# Antibody Fv mutants against a bacterial Smr domain-containing protein

Target, a bacterial Smr domain-containing protein: MSVRIVNVEEGFPTRDQALQKLAAAMPRARKDGITVLKVIHGYGSTGVGGILRPVIRNFLRQEKEAGSIQLFVNGESFSSFDTRSKQLLAGAPELLLDSDLGGNNKGVTLILL

Starting Fv, numbered sequentially along each chain: VH: QVQLVQSGAEVKKPGSSVKVSCKASGGTISKLLISWVRQAPGQGLEWMGWIHSIVDLENYAQKFQGRVIITADESSNTAYMELNSLKSEDTAVYYCAKYANITYIGERLDYVSAFDIWGQGTMVTVSS VL: DIVLTQTPLSLPVSLGDQASISCRSSQSLVDSNGNLWLHWYLQKPGQSPKLLIYKASNRESGVPDRFSGSGSGTDFTLKISRVEAEDLGVYFCSQGYNFPNVTFGAGTKLELK

Predicted structure:
Amino acid sequence: MSVRIVNVEEGFPTRDQALQKLAAAMPRARKDGITVLKVIHGYGSTGVGGILRPVIRNFLRQEKEAGSIQLFVNGESFSSFDTRSKQLLAGAPELLLDSDLGGNNKGVTLILL
Amino acid sequence: QVQLVQSGAEVKKPGSSVKVSCKASGGTISKLLISWVRQAPGQGLEWMGWIHSIVDLENYAQKFQGRVIITADESSNTAYMELNSLKSEDTAVYYCAKYANITYIGERLDYVSAFDIWGQGTMVTVSS
Amino acid sequence: DIVLTQTPLSLPVSLGDQASISCRSSQSLVDSNGNLWLHWYLQKPGQSPKLLIYKASNRESGVPDRFSGSGSGTDFTLKISRVEAEDLGVYFCSQGYNFPNVTFGAGTKLELK
């Protein structure tokens, strides 16, 4: 099994609490042999998703630039025809069976560790 | 509802090749994961391999490496399995089968690597 | 490759009997997420295999509750509480631990005495 879900939206966290949860999950996932994290952060103005999505994606941009992750894919761009998605799918082929593939889910972001 | 319909029985000579088709309905071949499995008469099931052409991923069982070519044609919604250099030991029923889709139990990924839909099978007989 | 050993290879029964089929794996089929990657199929004479039990103990839709699966690690069991004529055929265990790779046990033929 190559995929793990991290829900950073649960419990209506602050920005710092959500980032801390994600940052803690990444080394644990690597230790367990996980290659892809699927982060649930939500979107829009209902709940905390409108605040968390840009914060999480900005953090991941910084992590990619630092070389700490290989890449990330916005859920709305997650498609078998997308170049970054293909790299992510090569790291976790079971995601080819995932309903979010081609599903335009703005509430998730997928990380290739 | 997904269905897989395979091509008809074939009789082949040793040293020749066979190409079996598997046409999908109720789903798009590029969104299904199709494997090929064979069964010699009175014997068990052997997984042969798997391919996803859009993401250029493929795996073949070591036993068939170099002899089997699995392909898919999106325009006809059909998967194919070609087995080369046939021997009498290759006499078998050949099945296509699709992996079950992922579901979720709460936040936990409920991934299933089992075959939930099978084609009807194609008998390939290799004899002199 | 992961080897699956089924016992017995032939299981003669009378209708109404209990039946028990064993499948042993050459390595653990439990992943770091706790998933059990062992499945059971029934192939009736002249038919394609049909999925009965997935992930050790989950019945596929439409499978009667007289079928139950159990086990953990390397040892797995399929039980039929009261054998009916429609249950006759060959039972295969299968592992999907290293998706997409799959291996099968040799099969157990459930047949009338």

All structures here are models, and every effect on binding is predicted by evaluating them rather than measured.

## Heavy H52->F / heavy I54->V / light S32->A

The mutant heavy H52->F / heavy I54->V / light S32->A ranks worse than the starting design, which stays the reference. In the reference's CDR-H2, heavy H52 rests against target L96, while heavy I54 meets target S80 and F81 and makes a backbone hydrogen bond to target K86. Light S32, in CDR-L1, hydrogen-bonds to the backbone of target D32.

The mutant cannot be placed reliably, so its contacts are unknown. It gives up a polar ring, a methyl group and a hydroxyl together, and any of these losses could matter.

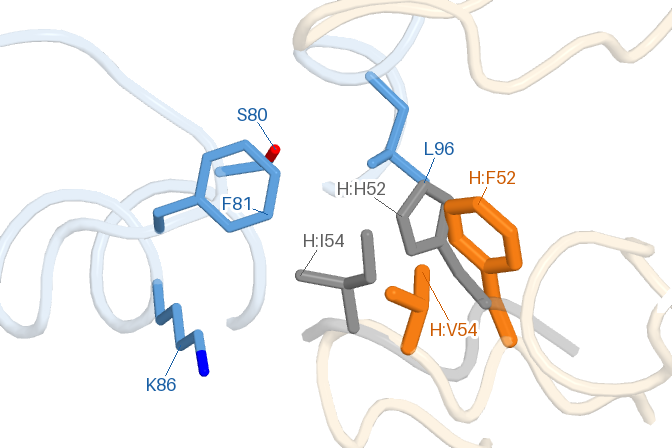
Heavy I54->V / heavy H52->F with target S80, F81, K86 and L96, showing old side chains in gray, new ones in orange and target residues in blue. In every panel, a dashed line is a polar contact in that particular model; some don't hold up in repeat predictions, and the text doesn't count them.

## Heavy L33->P

Heavy L33->P is predicted to impair binding. This CDR-H1 leucine lies against target L96 and L97, adjacent hydrophobic residues in a helix. No dependable model of the mutant complex emerges. Proline reaches less far and constrains the backbone, so it may uncover the target leucines, distort the loop, or both.

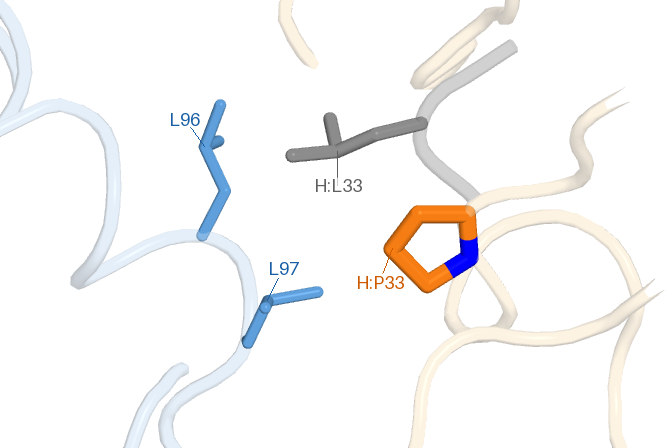
Heavy L33->P beside target L96 and L97.

## Heavy Y111->W

Reduced affinity is expected from heavy Y111->W, in CDR-H3. The tyrosine contacts target M1, E94 and L97, spanning the N-terminus and the helical patch. Where the tryptophan would sit is uncertain. It remains aromatic, so its greater bulk or the missing hydroxyl is a plausible cause.

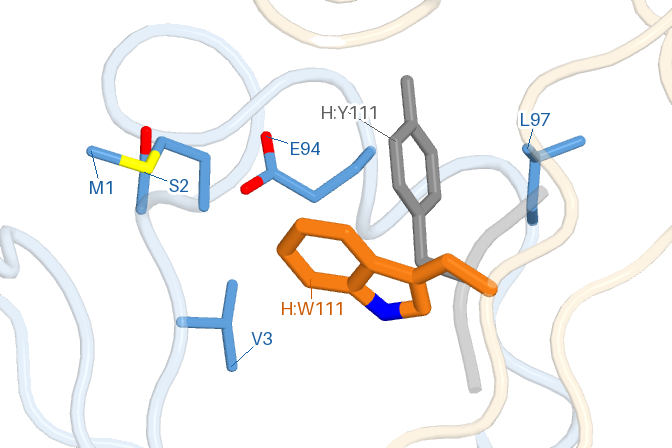
Heavy Y111->W with target M1, S2, V3, E94 and L97.

## Heavy I102->F / heavy Y111->H / light D31->W

Together, heavy I102->F / heavy Y111->H / light D31->W rank far worse. In the reference, heavy I102 of CDR-H3 touches target L97 and D98 and shares a main-chain hydrogen bond with L97. Heavy Y111 also meets that leucine, and light D31 of CDR-L1 lies against target M1.

The mutant has no trustworthy bound arrangement. The new rings at heavy 102 and light 31 may crowd the interface while histidine covers less surface than tyrosine, but their effects cannot be separated.

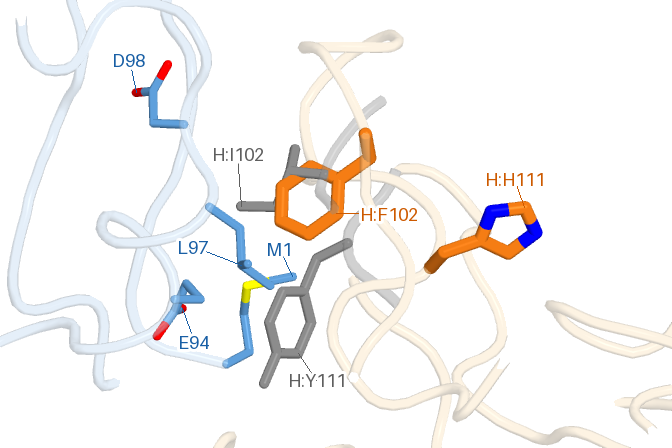
Heavy I102->F / heavy Y111->H with target M1, E94, L97 and D98.

## Heavy H52->V

On its own, heavy H52->V is predicted to impair binding severely. The histidine ring leans on target L96, whereas the valine mutant cannot be positioned with confidence. A short, branched side chain may fail to reach that leucine. Valine is also nonpolar, like the phenylalanine in the earlier combined mutant, suggesting that this position may need both reach and a polar group.

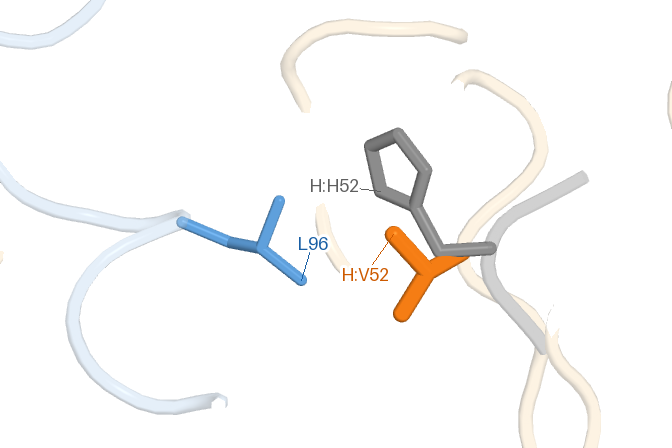
Heavy H52->V near target L96, with the mutant overlaid on the reference pose.

## Heavy Y99->V

Heavy Y99->V ranks far below the reference. This tyrosine, near the start of CDR-H3, sits against target L97, and the modelling leaves the valine's contacts unresolved. An aromatic ring offers a leucine a broad surface, and valine is probably too small to replace it.

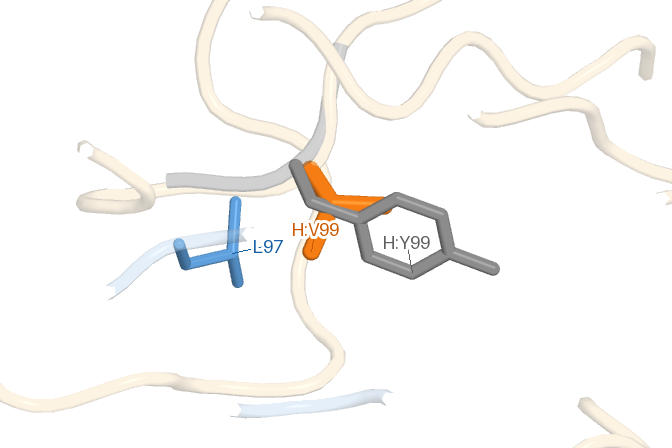
Heavy Y99->V near target L97, with the mutant superimposed on the reference pose.

## Light D31->E

Light D31->E is expected to reduce affinity. The aspartate contacts target M1, and glutamate keeps its charge while adding a methylene. The extra length may fit poorly beside the target's N-terminus, although without a reliable mutant structure this is only a guess. The starting design is still the reference.

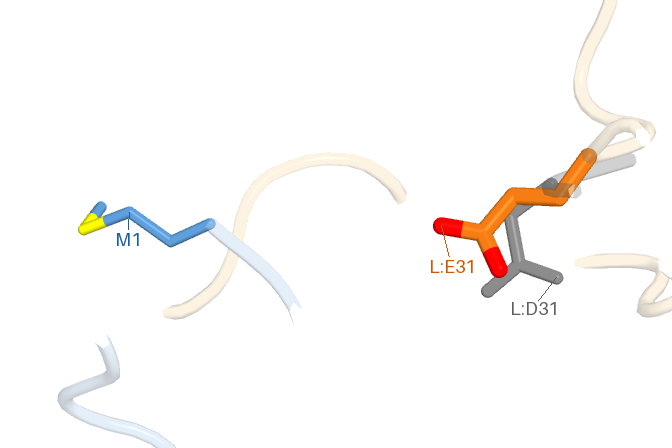
Light D31->E next to target M1.

## Heavy N101->K

Heavy N101->K, in CDR-H3, ranks better and becomes the reference. Both asparagine and lysine only graze target L97, so direct contacts do not explain the gain. Nearby, heavy I102 picks up target E94, and heavy Y111 loses its contact with target L97.

The loop may settle differently. A positive charge might also suit a surface bearing target E94 and D98, though the lysine forms no modelled salt bridge with either.

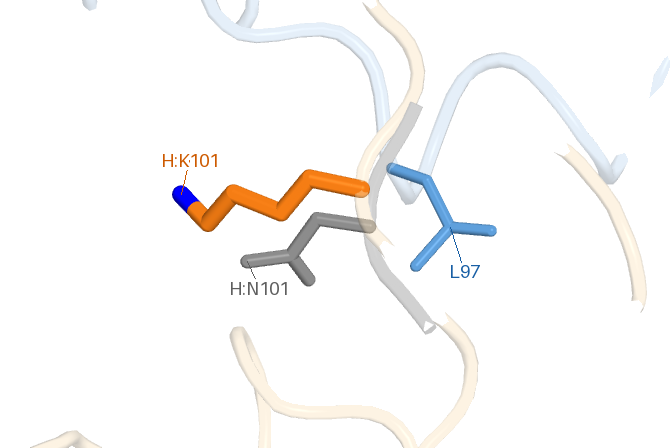
Heavy N101->K with target L97.

## Light Y97->R

Predicted binding is essentially unchanged by light Y97->R, and the mutation is not kept. Either side chain at this CDR-L3 position makes only glancing contact with target M1. Light D31 loses its packing against that methionine with no evident net cost. Tolerance of such different chemistry suggests that light 97 is peripheral.

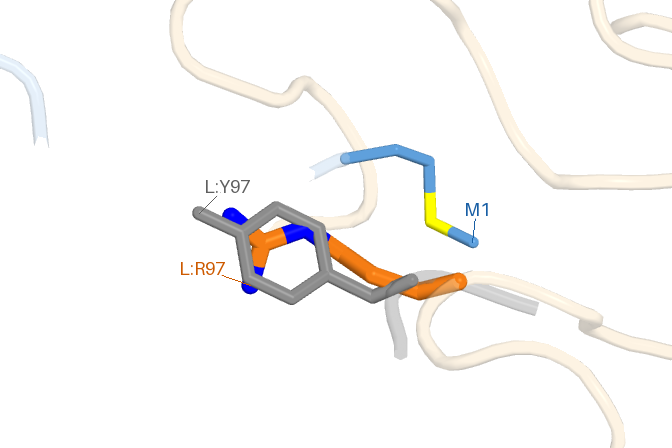
Light Y97->R near target M1.

## Heavy L109->I

Heavy L109->I is predicted to improve binding and joins heavy K101 in the reference. Just before this mutation, the CDR-H3 leucine contacts target M1, although in the starting model it meets target V3 and I5. Isoleucine keeps M1 and also reaches V3 and I5, on a target strand. Moving the branch closer to the backbone seems to fit these hydrophobic side chains better without adding bulk.

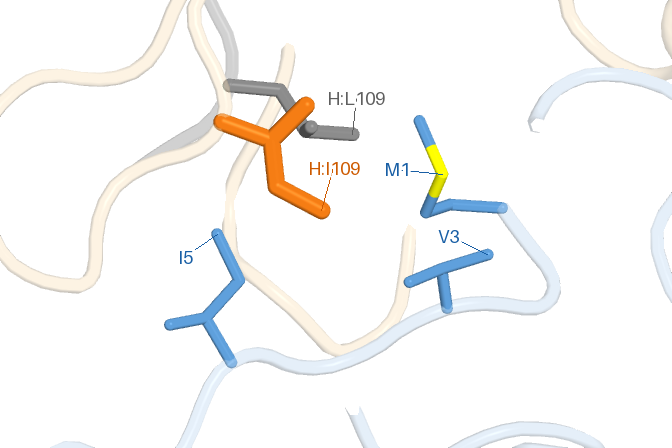
Heavy L109->I with target M1, V3 and I5.

## Heavy L57->M / heavy I102->V / heavy E107->D

A large drop in affinity is expected for heavy L57->M / heavy I102->V / heavy E107->D. In CDR-H2, heavy L57 touches target A90 and P93, but methionine retains only P93. Heavy V102 stays against target L97, without the isoleucine's main-chain hydrogen bond or its contact with target D98.

In the reference, heavy E107 of CDR-H3 runs along target I5, V6 and N7, hydrogen-bonds to the N7 backbone and forms a salt bridge with target K21, despite the like charge of target E10 nearby. The shorter aspartate merely brushes target I5 and I40.

Elsewhere, heavy Y111 gains a hydrogen bond to target D98, but heavy I54 loses its bond to target K86, and heavy V55 leaves target S80 and K86. Loosening across both loops probably accounts for the result, with no single mutation isolated.

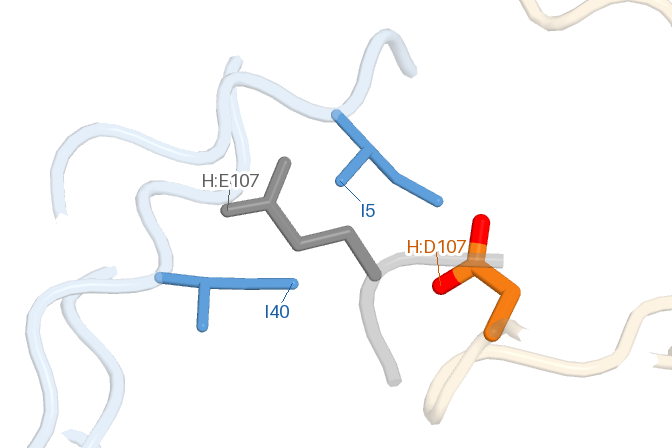
Heavy E107->D with target I5 and I40, the reference binder overlaid on the mutant's pose.

## Heavy H52->K / heavy A100->P / heavy I102->V

Heavy H52->K / heavy A100->P / heavy I102->V is expected to enhance affinity, and all three mutations enter the reference. Heavy K52 keeps the histidine's contact with target L96, adds a hydrogen bond to its backbone and reaches target L101. A long chain with a polar tip fits the earlier inference about this position.

Heavy P100, like the alanine, only skims target L97, but may stiffen CDR-H3. Heavy V102 again touches target L97 while giving up the main-chain bond and the contact with target D98.

The binder also shifts on the target. Heavy I54 trades its packing with target S80 and F81 and its bond to target K86 for a backbone hydrogen bond to S80 and contact with target L101. Heavy V55 gains target L89. The lysine is an appealing explanation, but the gain belongs to the combination.

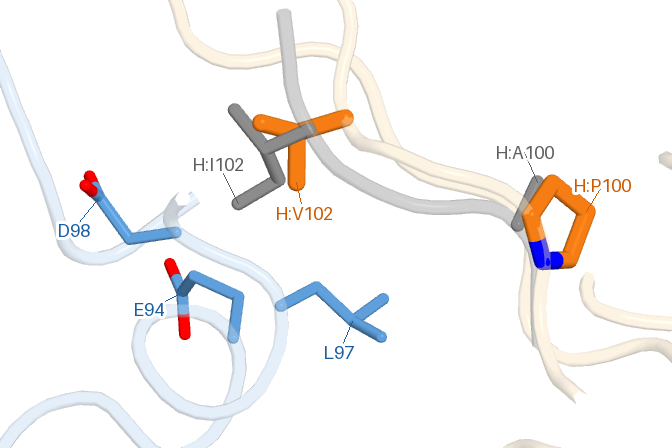
Heavy I102->V / heavy A100->P with target E94, L97 and D98.

## Heavy L33->D / heavy W50->R / light D31->S

The mutant heavy L33->D / heavy W50->R / light D31->S ranks far worse. In the reference, heavy L33 covers target L97, heavy W50 of CDR-H2 covers target L96, and light D31 scarcely reaches target M1. The mutant yields no credible placement. Burying charged groups against leucines costs hydration without supplying a polar partner, which is a likely explanation, though none of these mutations is tested alone.

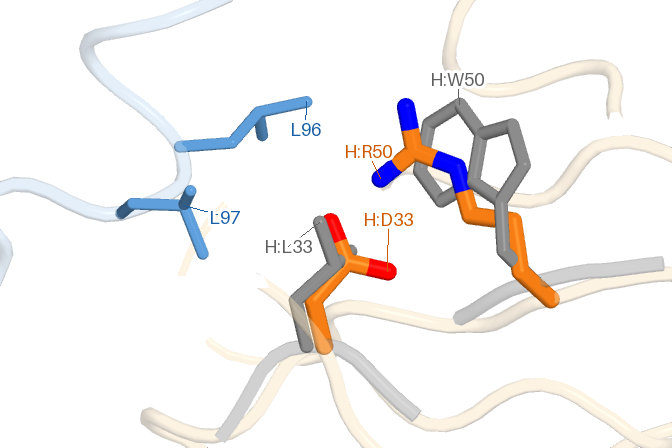
Heavy L33->D / heavy W50->R with target L96 and L97, the mutant overlaid on the reference pose.

## Heavy Y104->I / heavy E107->W / heavy I109->Y

Heavy Y104->I / heavy E107->W / heavy I109->Y, all in CDR-H3, ranks about level with the reference and is not carried forward. Heavy I104 preserves the contact with target I5 but lacks the tyrosine's hydrogen bonds to target K38 and D98. Heavy E107 now pairs with target I5 through the main chain, and tryptophan keeps that bond while adding packing against I5.

Where heavy I109 now meets only target V3, tyrosine also reaches target I5, E94, L95 and D98 and hydrogen-bonds to D98. Heavy V55 gains target S79, and heavy L57 gains target K86. Gains and losses may cancel, with one tyrosine taking over from another at target D98.

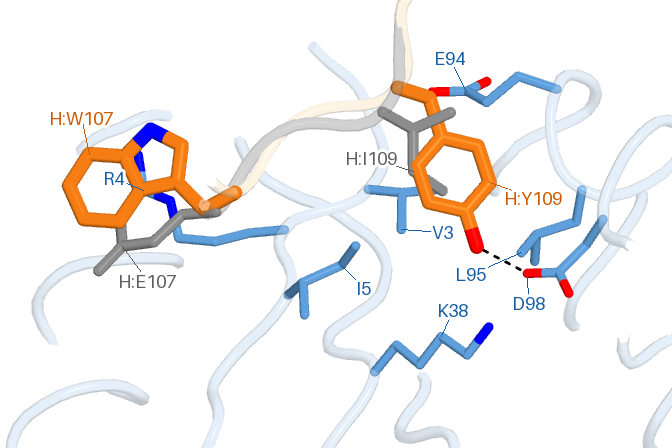
Heavy I109->Y / heavy E107->W with target V3, R4, I5, K38, E94, L95 and D98.

## The resulting design

The best design carries heavy H52->K / heavy A100->P / heavy N101->K / heavy I102->V / heavy L109->I, with the light chain unchanged. It ranks far better than the start, and its interface is predicted with moderate confidence.

Final Fv: VH: QVQLVQSGAEVKKPGSSVKVSCKASGGTISKLLISWVRQAPGQGLEWMGWIKSIVDLENYAQKFQGRVIITADESSNTAYMELNSLKSEDTAVYYCAKYPKVTYIGERIDYVSAFDIWGQGTMVTVSS VL: DIVLTQTPLSLPVSLGDQASISCRSSQSLVDSNGNLWLHWYLQKPGQSPKLLIYKASNRESGVPDRFSGSGSGTDFTLKISRVEAEDLGVYFCSQGYNFPNVTFGAGTKLELK

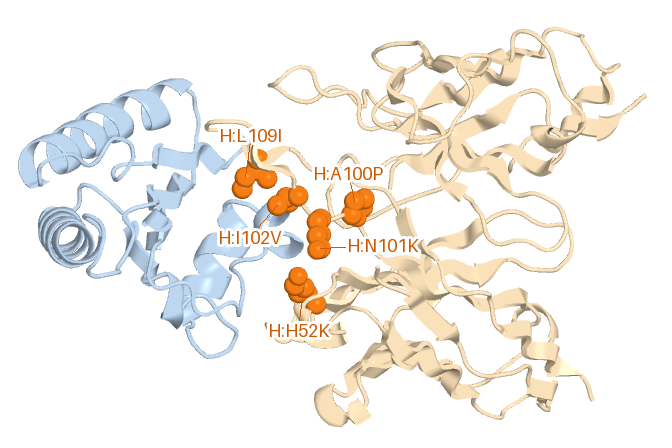
The whole final complex, with the target pale blue, the binder pale orange and side chains that differ from the start as orange spheres.

## What the predictions favor

The predictions favor hydrophobic and aromatic cover for target L96 and L97, supplied by heavy L33, W50, Y99, V102 and Y111 and light F99. Beside it, heavy 52 appears to suit a long side chain with a polar tip that can bond to the target backbone, although lysine is tested only alongside heavy P100 and V102. Aliphatic heavy I54 and V55 extend the interface toward target S80, L89 and L101.

Along the target's N-terminal strand, isoleucine is preferred to leucine at heavy 109, and heavy 107 makes a main-chain bond as either glutamate or tryptophan. A tyrosine that can hydrogen-bond to target D98, as heavy Y104 does, seems worth keeping. Lysine is favored over asparagine at heavy 101, for reasons the contacts leave open.

The predictions disfavor valine at heavy 52 or 99, proline at heavy 33, tryptophan at heavy 111 and glutamate at light 31. Less directly, they argue against charges at heavy 33 and 50, where the binder meets the target's leucine pair.